# A nanobody against a toxin-binding antitoxin domain from Roseivaxinus marinus

Our target is the antitoxin Xre/MbcA/ParS-like toxin-binding domain-containing protein from Roseivivax marinus, possibly just one domain of it. The binder is a nanobody of 122 residues. Everything here is computed, not measured: complex structures are predicted, and designs are ranked by how favorable those modelled interfaces look.

Target sequence: MTDHDDRASRLSPIQQRLLAAGRDSVRDLQAAYDALADLARTEPTLWSSVVGMLGDEHDARTWMLTPQMALDYRRPYDMLDDPKDRRELIDHITRISFGTYT

Starting nanobody: QVQLVESGGGSAQPGGSLRLSCAVSGSLFSNFSVGWFRQAPGKQRELVARIFSFANFINYADSVKGRFTISRDNGWNTVYLQSNSLKPEDSAVYYCNVRPINVEEFRKTDYWGQGTQVTVSS

Modelled complex:
């Protein structure tokens, strides 16, 4: 009758959180983590900025995969492919980061 | 200088609730996070919840998600941890933490309170 909690309960806690944020398969969750790892290698300045903004890599990964109200409820991860969205994301990170200088 | 004082700890029965408070005094940075950590005897200190000064972002440990809620007043003078549906495994000393974010290296230091004990009977 229902597609119930048994499927979700077999997932790790991290996978369950990503499923609740709109990802609904283990392969998709792994692909997202792999893409974030690739971003750290291919765009180290961008990744370093997100890690610096949030204080560690764990929070940075969670933030990238969590819909953000300030970004019209888009996940930052989903803003990386379109050049206009990517620029908006970078500007957002810069604005937050710039405000920490004394 | 940032100073932190936790309160609201104590004893609870399983299924009960406690509200922890962290009084924050001193100068805060423009961007920071406030976190609640806990440490049980013989275990490493672990993150429970962290609230960031920006972006409406809150991060919870999986073990407390749905049971604990972190919040703060408008001026960041007090940060709260509402701890519901308490379990014996939640027994620990709870510490408040302030972490400056995106600051110069010599200012990258966490500030910690002295802790408040939470004991949930088994």

Numbering simply runs along each chain as shown. In the starting model, the second binding loop does most of the work. Binder F52, F54 and F57 lie over a greasy patch built from target M53, L54, T62, W63 and I96. Around it, binder R50 forms a salt bridge with target D59, and binder N59 hydrogen-bonds to the same aspartate. From the first loop, N31 hydrogen-bonds to the backbone of target I96. From the third, R99 pairs with target D56 and I101 rests on target M53. At the edge, framework D62 pairs with target R17, while K65 sits uncomfortably near that same arginine. This design is our first incumbent.

1. Binder with I to Q at position 101: a weaker predicted hit than the incumbent. This residue is in the third loop, where the isoleucine rests against target M53. With glutamine, the model cannot place the side chain reliably. A likely reason is polarity: glutamine is a poorer partner for a greasy methionine. The starting design remains the incumbent.

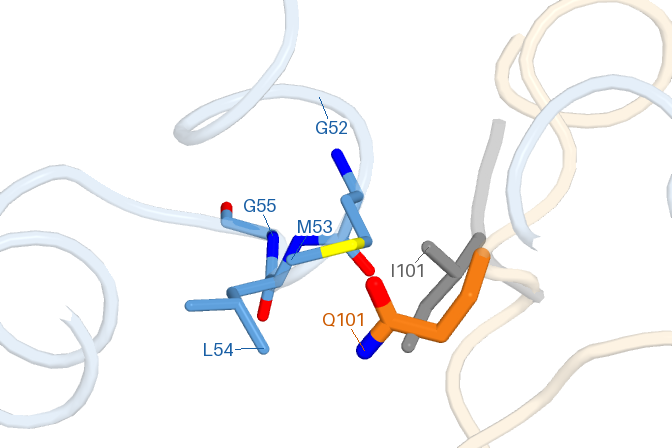
Mutation I101Q, laid onto the earlier design's pose, with the old side chain in gray, the new one in orange and target G52, M53, L54 and G55 in blue. Here and below, any dashes link polar atoms that lie close in one sampled model; the discussion ignores those that don't recur across predictions.

2. The A to I variant at position 55 is predicted to bind the target better. This is the second loop, where the small alanine makes only slight contact with target W63 and Q68. The isoleucine sits against target L54 and I96 instead. The whole pose shifts a little: binder N59 now also touches target T62, while F54 gives up its contact with L54. The gain plausibly comes from added greasy surface on a greasy patch. I55 is carried forward.

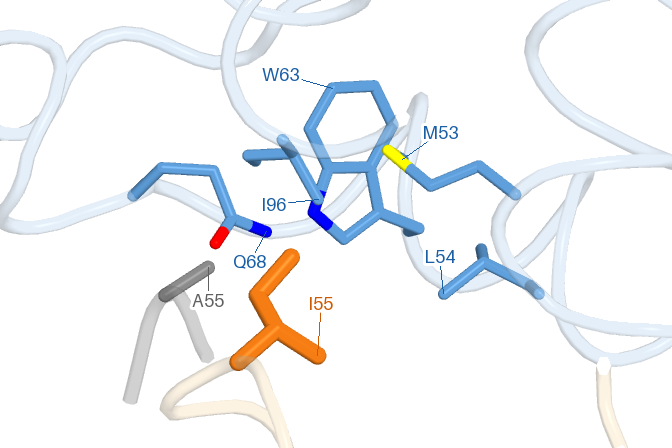
Mutation A55I, with target M53, L54, W63, Q68 and I96.

3. If the binder is given F to Y at position 52, it will likely bind the target much worse. The phenylalanine, also in the second loop, lies on target L54 and beside D59. The tyrosine differs only by a hydroxyl, yet the predicted complex loses its definition. Perhaps that polar group is poorly accommodated in this setting, but the contacts don't settle it. F52 stays.

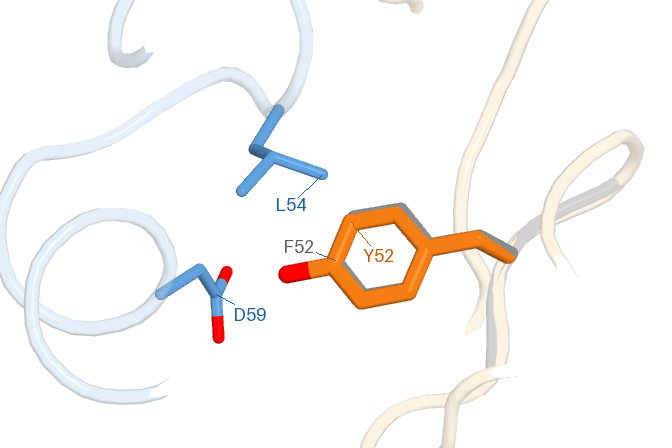
Mutation F52Y, laid onto the earlier design's pose, with target L54 and D59.

4. Applied to the incumbent, F to W at position 52 with N to K at position 59 strongly disfavors binding, by prediction. Before the change, F52 covers target L54 and D59, and N59 hydrogen-bonds to D59 while touching T62. Afterwards neither new side chain has a dependable position. Lysine's positive charge might have been expected to suit D59, so charge alone is no guide here. The two mutations arrive together, and we can't say which does the damage. The incumbent is unchanged.

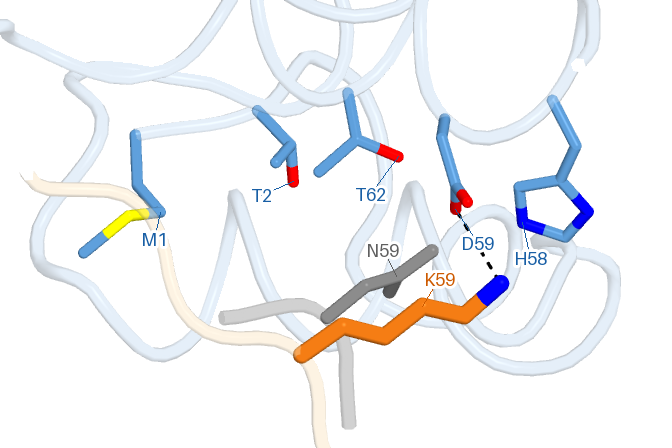
Mutation N59K, with target M1, T2, H58, D59 and T62.

5. N to W at position 31 with I to T at position 101 probably impairs binding, and the predicted drop is large. N31, in the first loop, now only brushes target T100. I101 is lightly placed near target G52, M53 and L54. The pair swaps a small polar residue for a bulky ring and a greasy residue for a smaller, more polar one, and the model finds no settled arrangement for either. Threonine offers less to M53, but the tryptophan may be equally at fault. Neither mutation is kept.

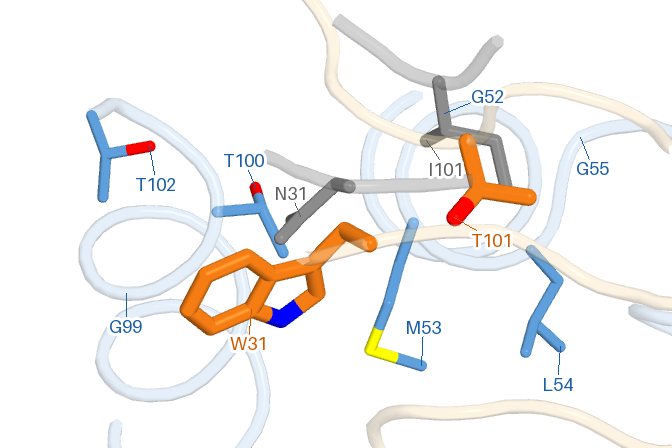
Mutations N31W and I101T, with target G52, M53, L54, G55, G99, T100 and T102.

6. With F to Y at position 57 and V to T at position 103, the binder may well bind the target far less avidly. F57 is a second-loop residue pressed against target T62 and W63, whereas V103, in the third loop, has no lasting contact with the target. Both replacements add a hydroxyl, and the modelled interface falls apart. Position 57 is the natural suspect because it is the one touching the target, but the pair doesn't prove it. The incumbent holds.

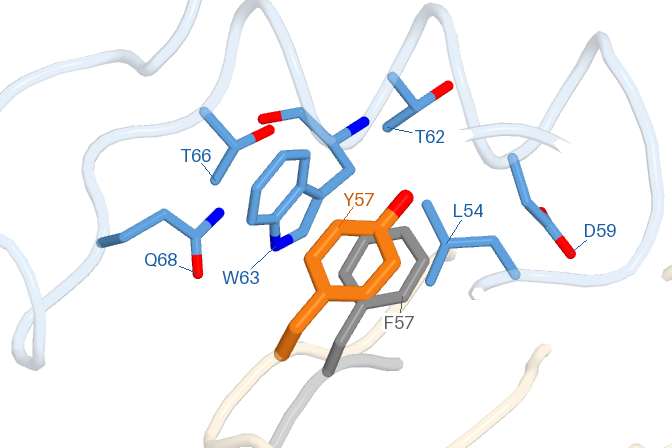
Mutation F57Y, with target L54, D59, T62, W63, T66 and Q68.

7. Binder with N to K at position 31 and F to Y at position 52: a stronger predicted hit than the incumbent. Where N31 merely grazed T100, K31 hydrogen-bonds to the backbone of target I96 and S97. Y52 keeps the contact with L54 and D59, and adds hydrogen bonds to D59 and to the backbone of L54. Binder R50, F57 and N59 also close in on D59. Remember that this tyrosine, tried alone on the same incumbent, did badly. So the lysine seems to make it tolerable, though lysine alone is untested. Both go forward.

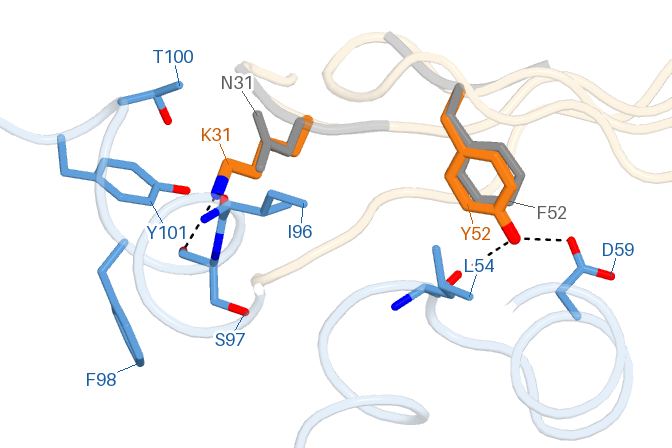
Mutations N31K and F52Y, with target L54, D59, I96, S97, F98, T100 and Y101.

8. The variant with S to P at position 30, Y to W at position 52 and S to N at position 53 is predicted to bind the target better. W52 still covers L54 and D59 and still hydrogen-bonds to the backbone of L54, but loses the bond to the D59 side chain. P30 and N53, whose predecessors reached nothing steadily, now come near target Y101. F57 gains T66, while R50, F57 and N59 ease back from D59. Tryptophan's larger ring may compensate for the lost bond, but three mutations share the credit. All three join the incumbent.

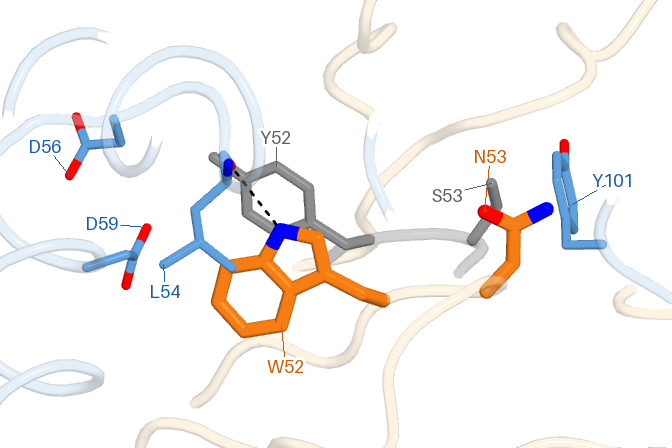
Mutations Y52W and S53N, with target L54, D56, D59 and Y101.

9. If the binder is given R to I at position 99, it will likely bind the target worse. The arginine, in the third loop, forms a salt bridge with target D56 and hydrogen-bonds to the backbone of G55. Isoleucine has no charge and no side-chain hydrogen bond to offer, and it is left just grazing G55. The lost charge pairing is the simplest explanation, and this mutation stands alone, so the inference is fairly clean. R99 stays.

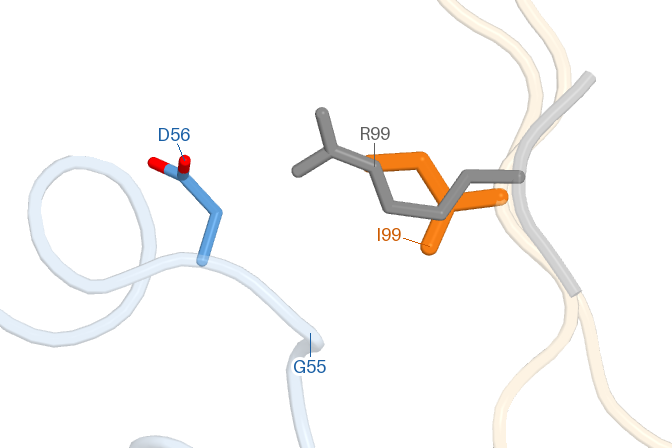
Mutation R99I, with target G55 and D56.

10. Applied to the incumbent, F to T at position 54, F to M at position 57 and N to F at position 59 together strongly disfavor binding, by prediction. F54 sits on target M53, I96 and Y101; F57 on T62, W63 and T66; N59 bonds to D59. The triple change removes two aromatic rings and a polar partner for the aspartate, and the model can't seat the replacements. Losing so much of the central contact is a reasonable cause, but the shares are unknown. The incumbent survives.

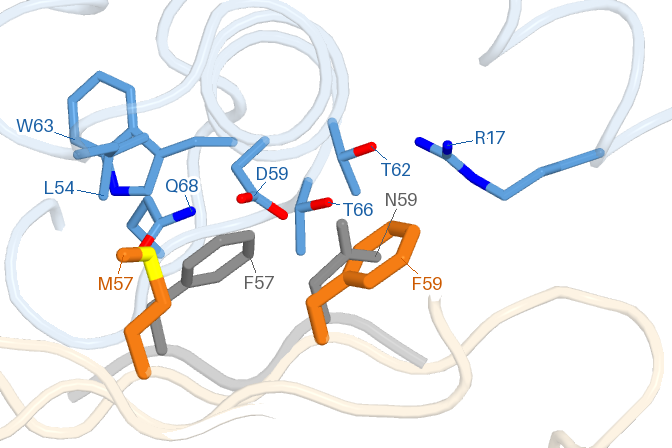
Mutations F57M and N59F, laid onto the earlier design's pose, with target R17, L54, D59, T62, W63, T66 and Q68.

11. F to K at position 57 probably impairs binding, and severely. Nothing else changes, so this is a direct test of the position. The phenylalanine nestles among target T62, W63 and T66; the lysine finds no trustworthy place there. A charged, flexible chain is likely a poor substitute for a greasy ring beside a tryptophan. F57 remains.

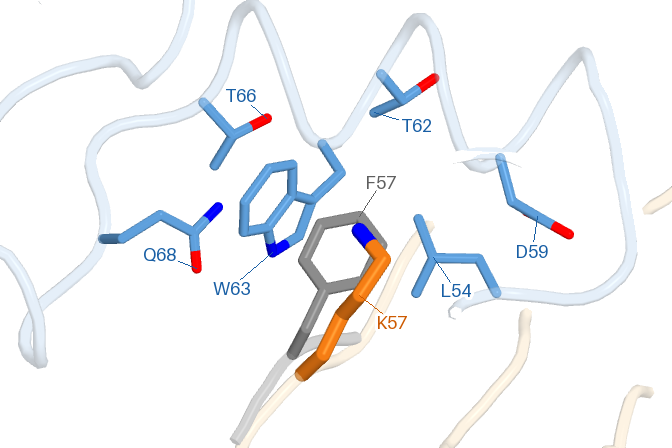
Mutation F57K, laid onto the earlier design's pose, with target L54, D59, T62, W63, T66 and Q68.

12. With W to R at position 52, F to Y at position 54 and I to V at position 55, the binder may well bind the target far less avidly. These three neighbors in the second loop cover target M53, L54, I96 and Y101, with W52 also reaching D59. The set brings in a charge, a hydroxyl and a shorter greasy chain, and the modelled contacts dissolve. Arginine in place of a broad ring looks the most drastic swap, but nothing here isolates it. We keep the incumbent.

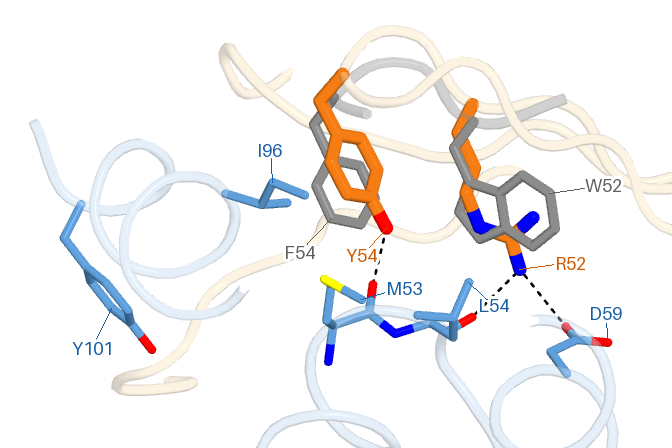
Mutations W52R and F54Y, with target M53, L54, D59, I96 and Y101.

13. Binder with F to L at position 57: a much weaker predicted hit than the incumbent. This is another single change at the spot facing target T62, W63 and T66. Leucine is still greasy, yet its placement can't be trusted either. So greasiness alone appears insufficient, and the aromatic ring itself probably matters. The phenylalanine is retained.

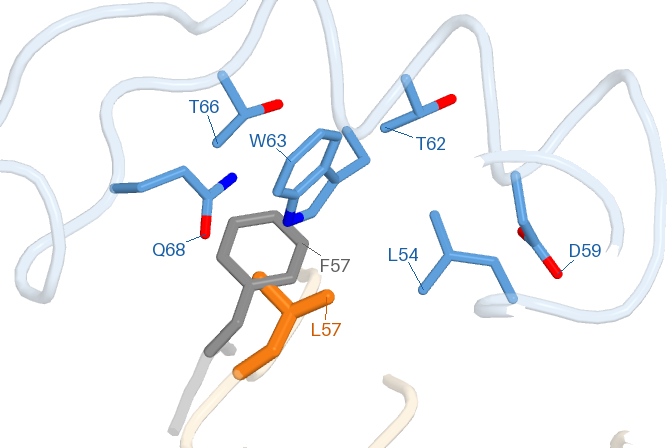
Mutation F57L, with target L54, D59, T62, W63, T66 and Q68.

14. The variant with R to T at position 50 and R to L at position 99 is predicted to bind the target much worse. R50 pairs with target D59, and R99 with D56. Both salt bridges go at once, and the modelled interface goes with them. Losing R99 to isoleucine cost less than this, which hints that R50 contributes too, although leucine is not isoleucine. Both arginines stay.

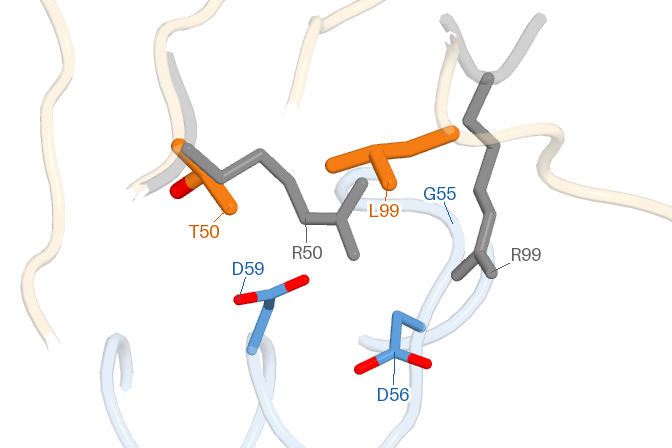
Mutations R99L and R50T, laid onto the earlier design's pose, with target G55, D56 and D59.

15. If the binder is given K to G at position 31 and I to D at position 55, it will likely bind the target much worse. K31 holds the backbone of target I96 and S97; I55 lies on M53 and I96. Glycine has no side chain to make that bond, and aspartate puts a negative charge on a greasy surface. Either could hurt, and the blame can't be divided. The incumbent is untouched.

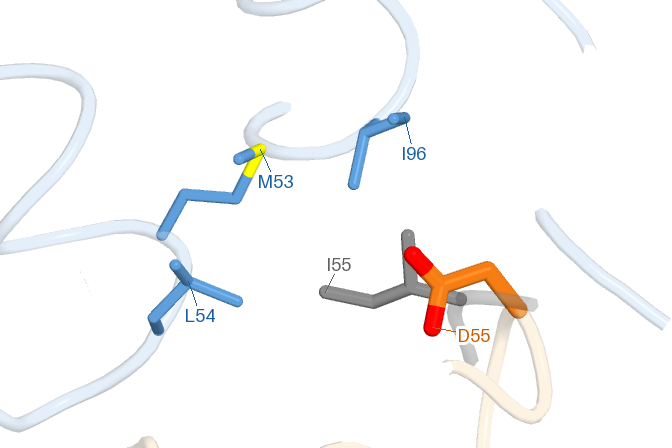
Mutation I55D, laid onto the earlier design's pose, with target M53, L54 and I96.

16. Applied to the incumbent, F to V at position 54, N to T at position 56 and R to Y at position 99 together strongly disfavor binding, by prediction. F54 covers target M53, I96 and Y101, R99 pairs with D56, and N56 only skims Q68 and M69. The trio gives up an aromatic ring and a positive charge, both plausible losses, while the change at 56 seems less likely to matter. That is a guess from the contacts, not a separate test. Nothing carries over.

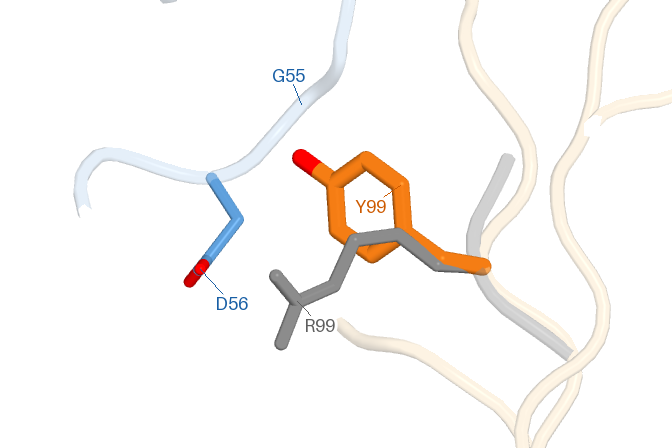
Mutation R99Y, laid onto the earlier design's pose, with target G55 and D56.

17. R to T at position 50 with I to P at position 55 probably impairs binding by a wide margin. Threonine can't replace the salt bridge to target D59. Proline, though nonpolar, is rigid and may not let the loop keep its shape over M53 and I96. Again the two are inseparable, and the model places neither with assurance. The incumbent goes on.

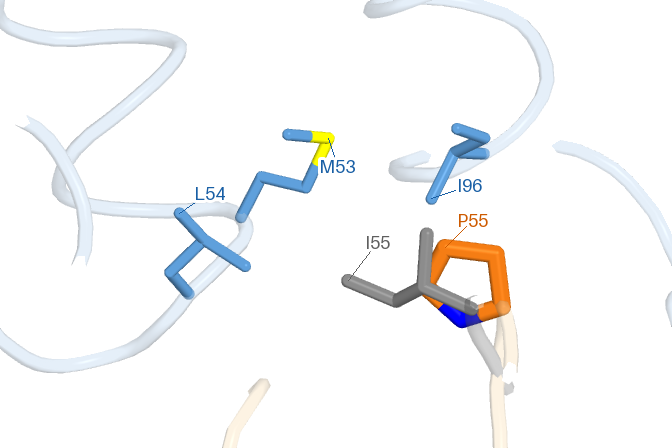
Mutation I55P, laid onto the earlier design's pose, with target M53, L54 and I96.

18. With P to N at position 30 and I to M at position 101, the binder may well bind the target just as before. N30 makes firmer contact with target Y101 than the proline did, and M101 settles on M53 and S97. Against that, R99 loses its hydrogen bond to the backbone of G55. Gains and losses may simply cancel. Methionine is also greasy, so the character of position 101 is preserved. With no predicted advantage, the pair is not adopted.

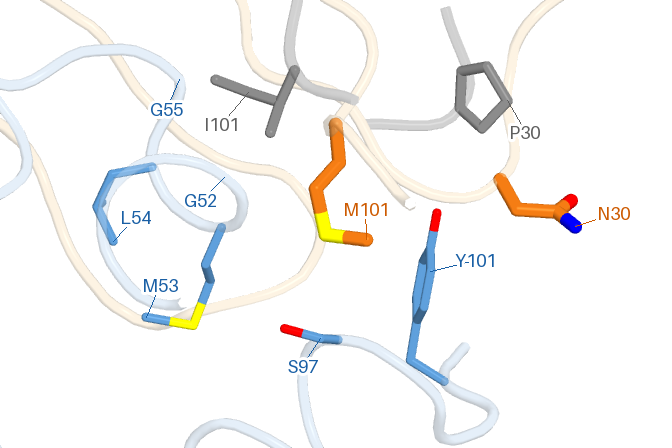
Mutations I101M and P30N, with target G52, M53, L54, G55, S97 and Y101.

19. Binder with P to S at position 30, K to P at position 31 and W to F at position 52: a much weaker predicted hit than the incumbent. F52 still lies on target L54 and D59, but the hydrogen bond to the L54 backbone is gone. P31 can't replace the lysine's bonds to I96 and S97, and S30 reaches nothing steadily. Lost hydrogen bonding is the likely theme, shared between positions 31 and 52. The incumbent stands.

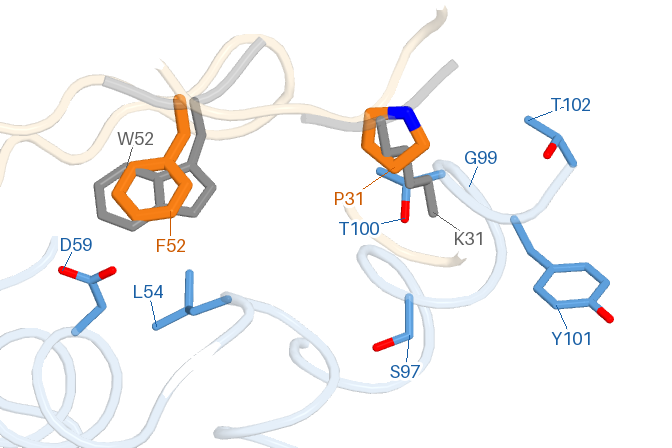
Mutations W52F and K31P, with target L54, D59, S97, G99, T100, Y101 and T102.

The overall best is therefore the design reached with S30P, Y52W and S53N, which also carries A55I and N31K. It is predicted to be far better than the start, though confidence in its modelled interface is only moderate.

Final nanobody: QVQLVESGGGSAQPGGSLRLSCAVSGSLFPKFSVGWFRQAPGKQRELVARIWNFINFINYADSVKGRFTISRDNGWNTVYLQSNSLKPEDSAVYYCNVRPINVEEFRKTDYWGQGTQVTVSS

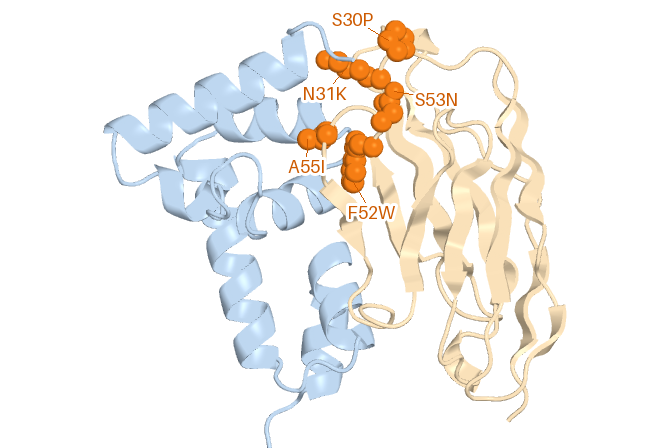
The whole final complex, with the target in pale blue, the binder in pale orange and the side chains that differ from the start as orange spheres.

So what does this target want from a binder? First, a greasy, largely aromatic second loop over M53, L54, W63 and I96. Position 57 is the clearest case: the predictions favor phenylalanine, and lysine and leucine each fail alone. Tyrosine and methionine fail there too, but in company. Position 55 favors isoleucine over alanine; aspartate, proline and valine appear only in losing combinations. Position 54 keeps its phenylalanine, with the same caution.

Position 52 depends on its surroundings. Tyrosine fails alone but succeeds beside K31, and tryptophan fails beside K59 but succeeds later. A broad ring that also bonds to the L54 backbone is the best-supported choice.

Second, the target wants positive charge opposite its acids. R99 facing D56 is supported by a single mutation; R50 facing D59 is supported only by combinations. N59 also serves D59, and neither lysine nor phenylalanine does well there, though neither is tested alone.

Third, position 31 favors a lysine that can reach the backbone of I96 and S97, and position 101 favors a greasy chain: isoleucine or methionine, not glutamine. N102 also bonds to the S97 backbone in the final model, but no mutation tests it.

What to avoid, as far as the predictions go, is polarity or charge on the greasy patch and the loss of arginines facing D56 and D59. One loose end remains: framework K65 sits near target R23, like charge beside like, and no design here explores changing it.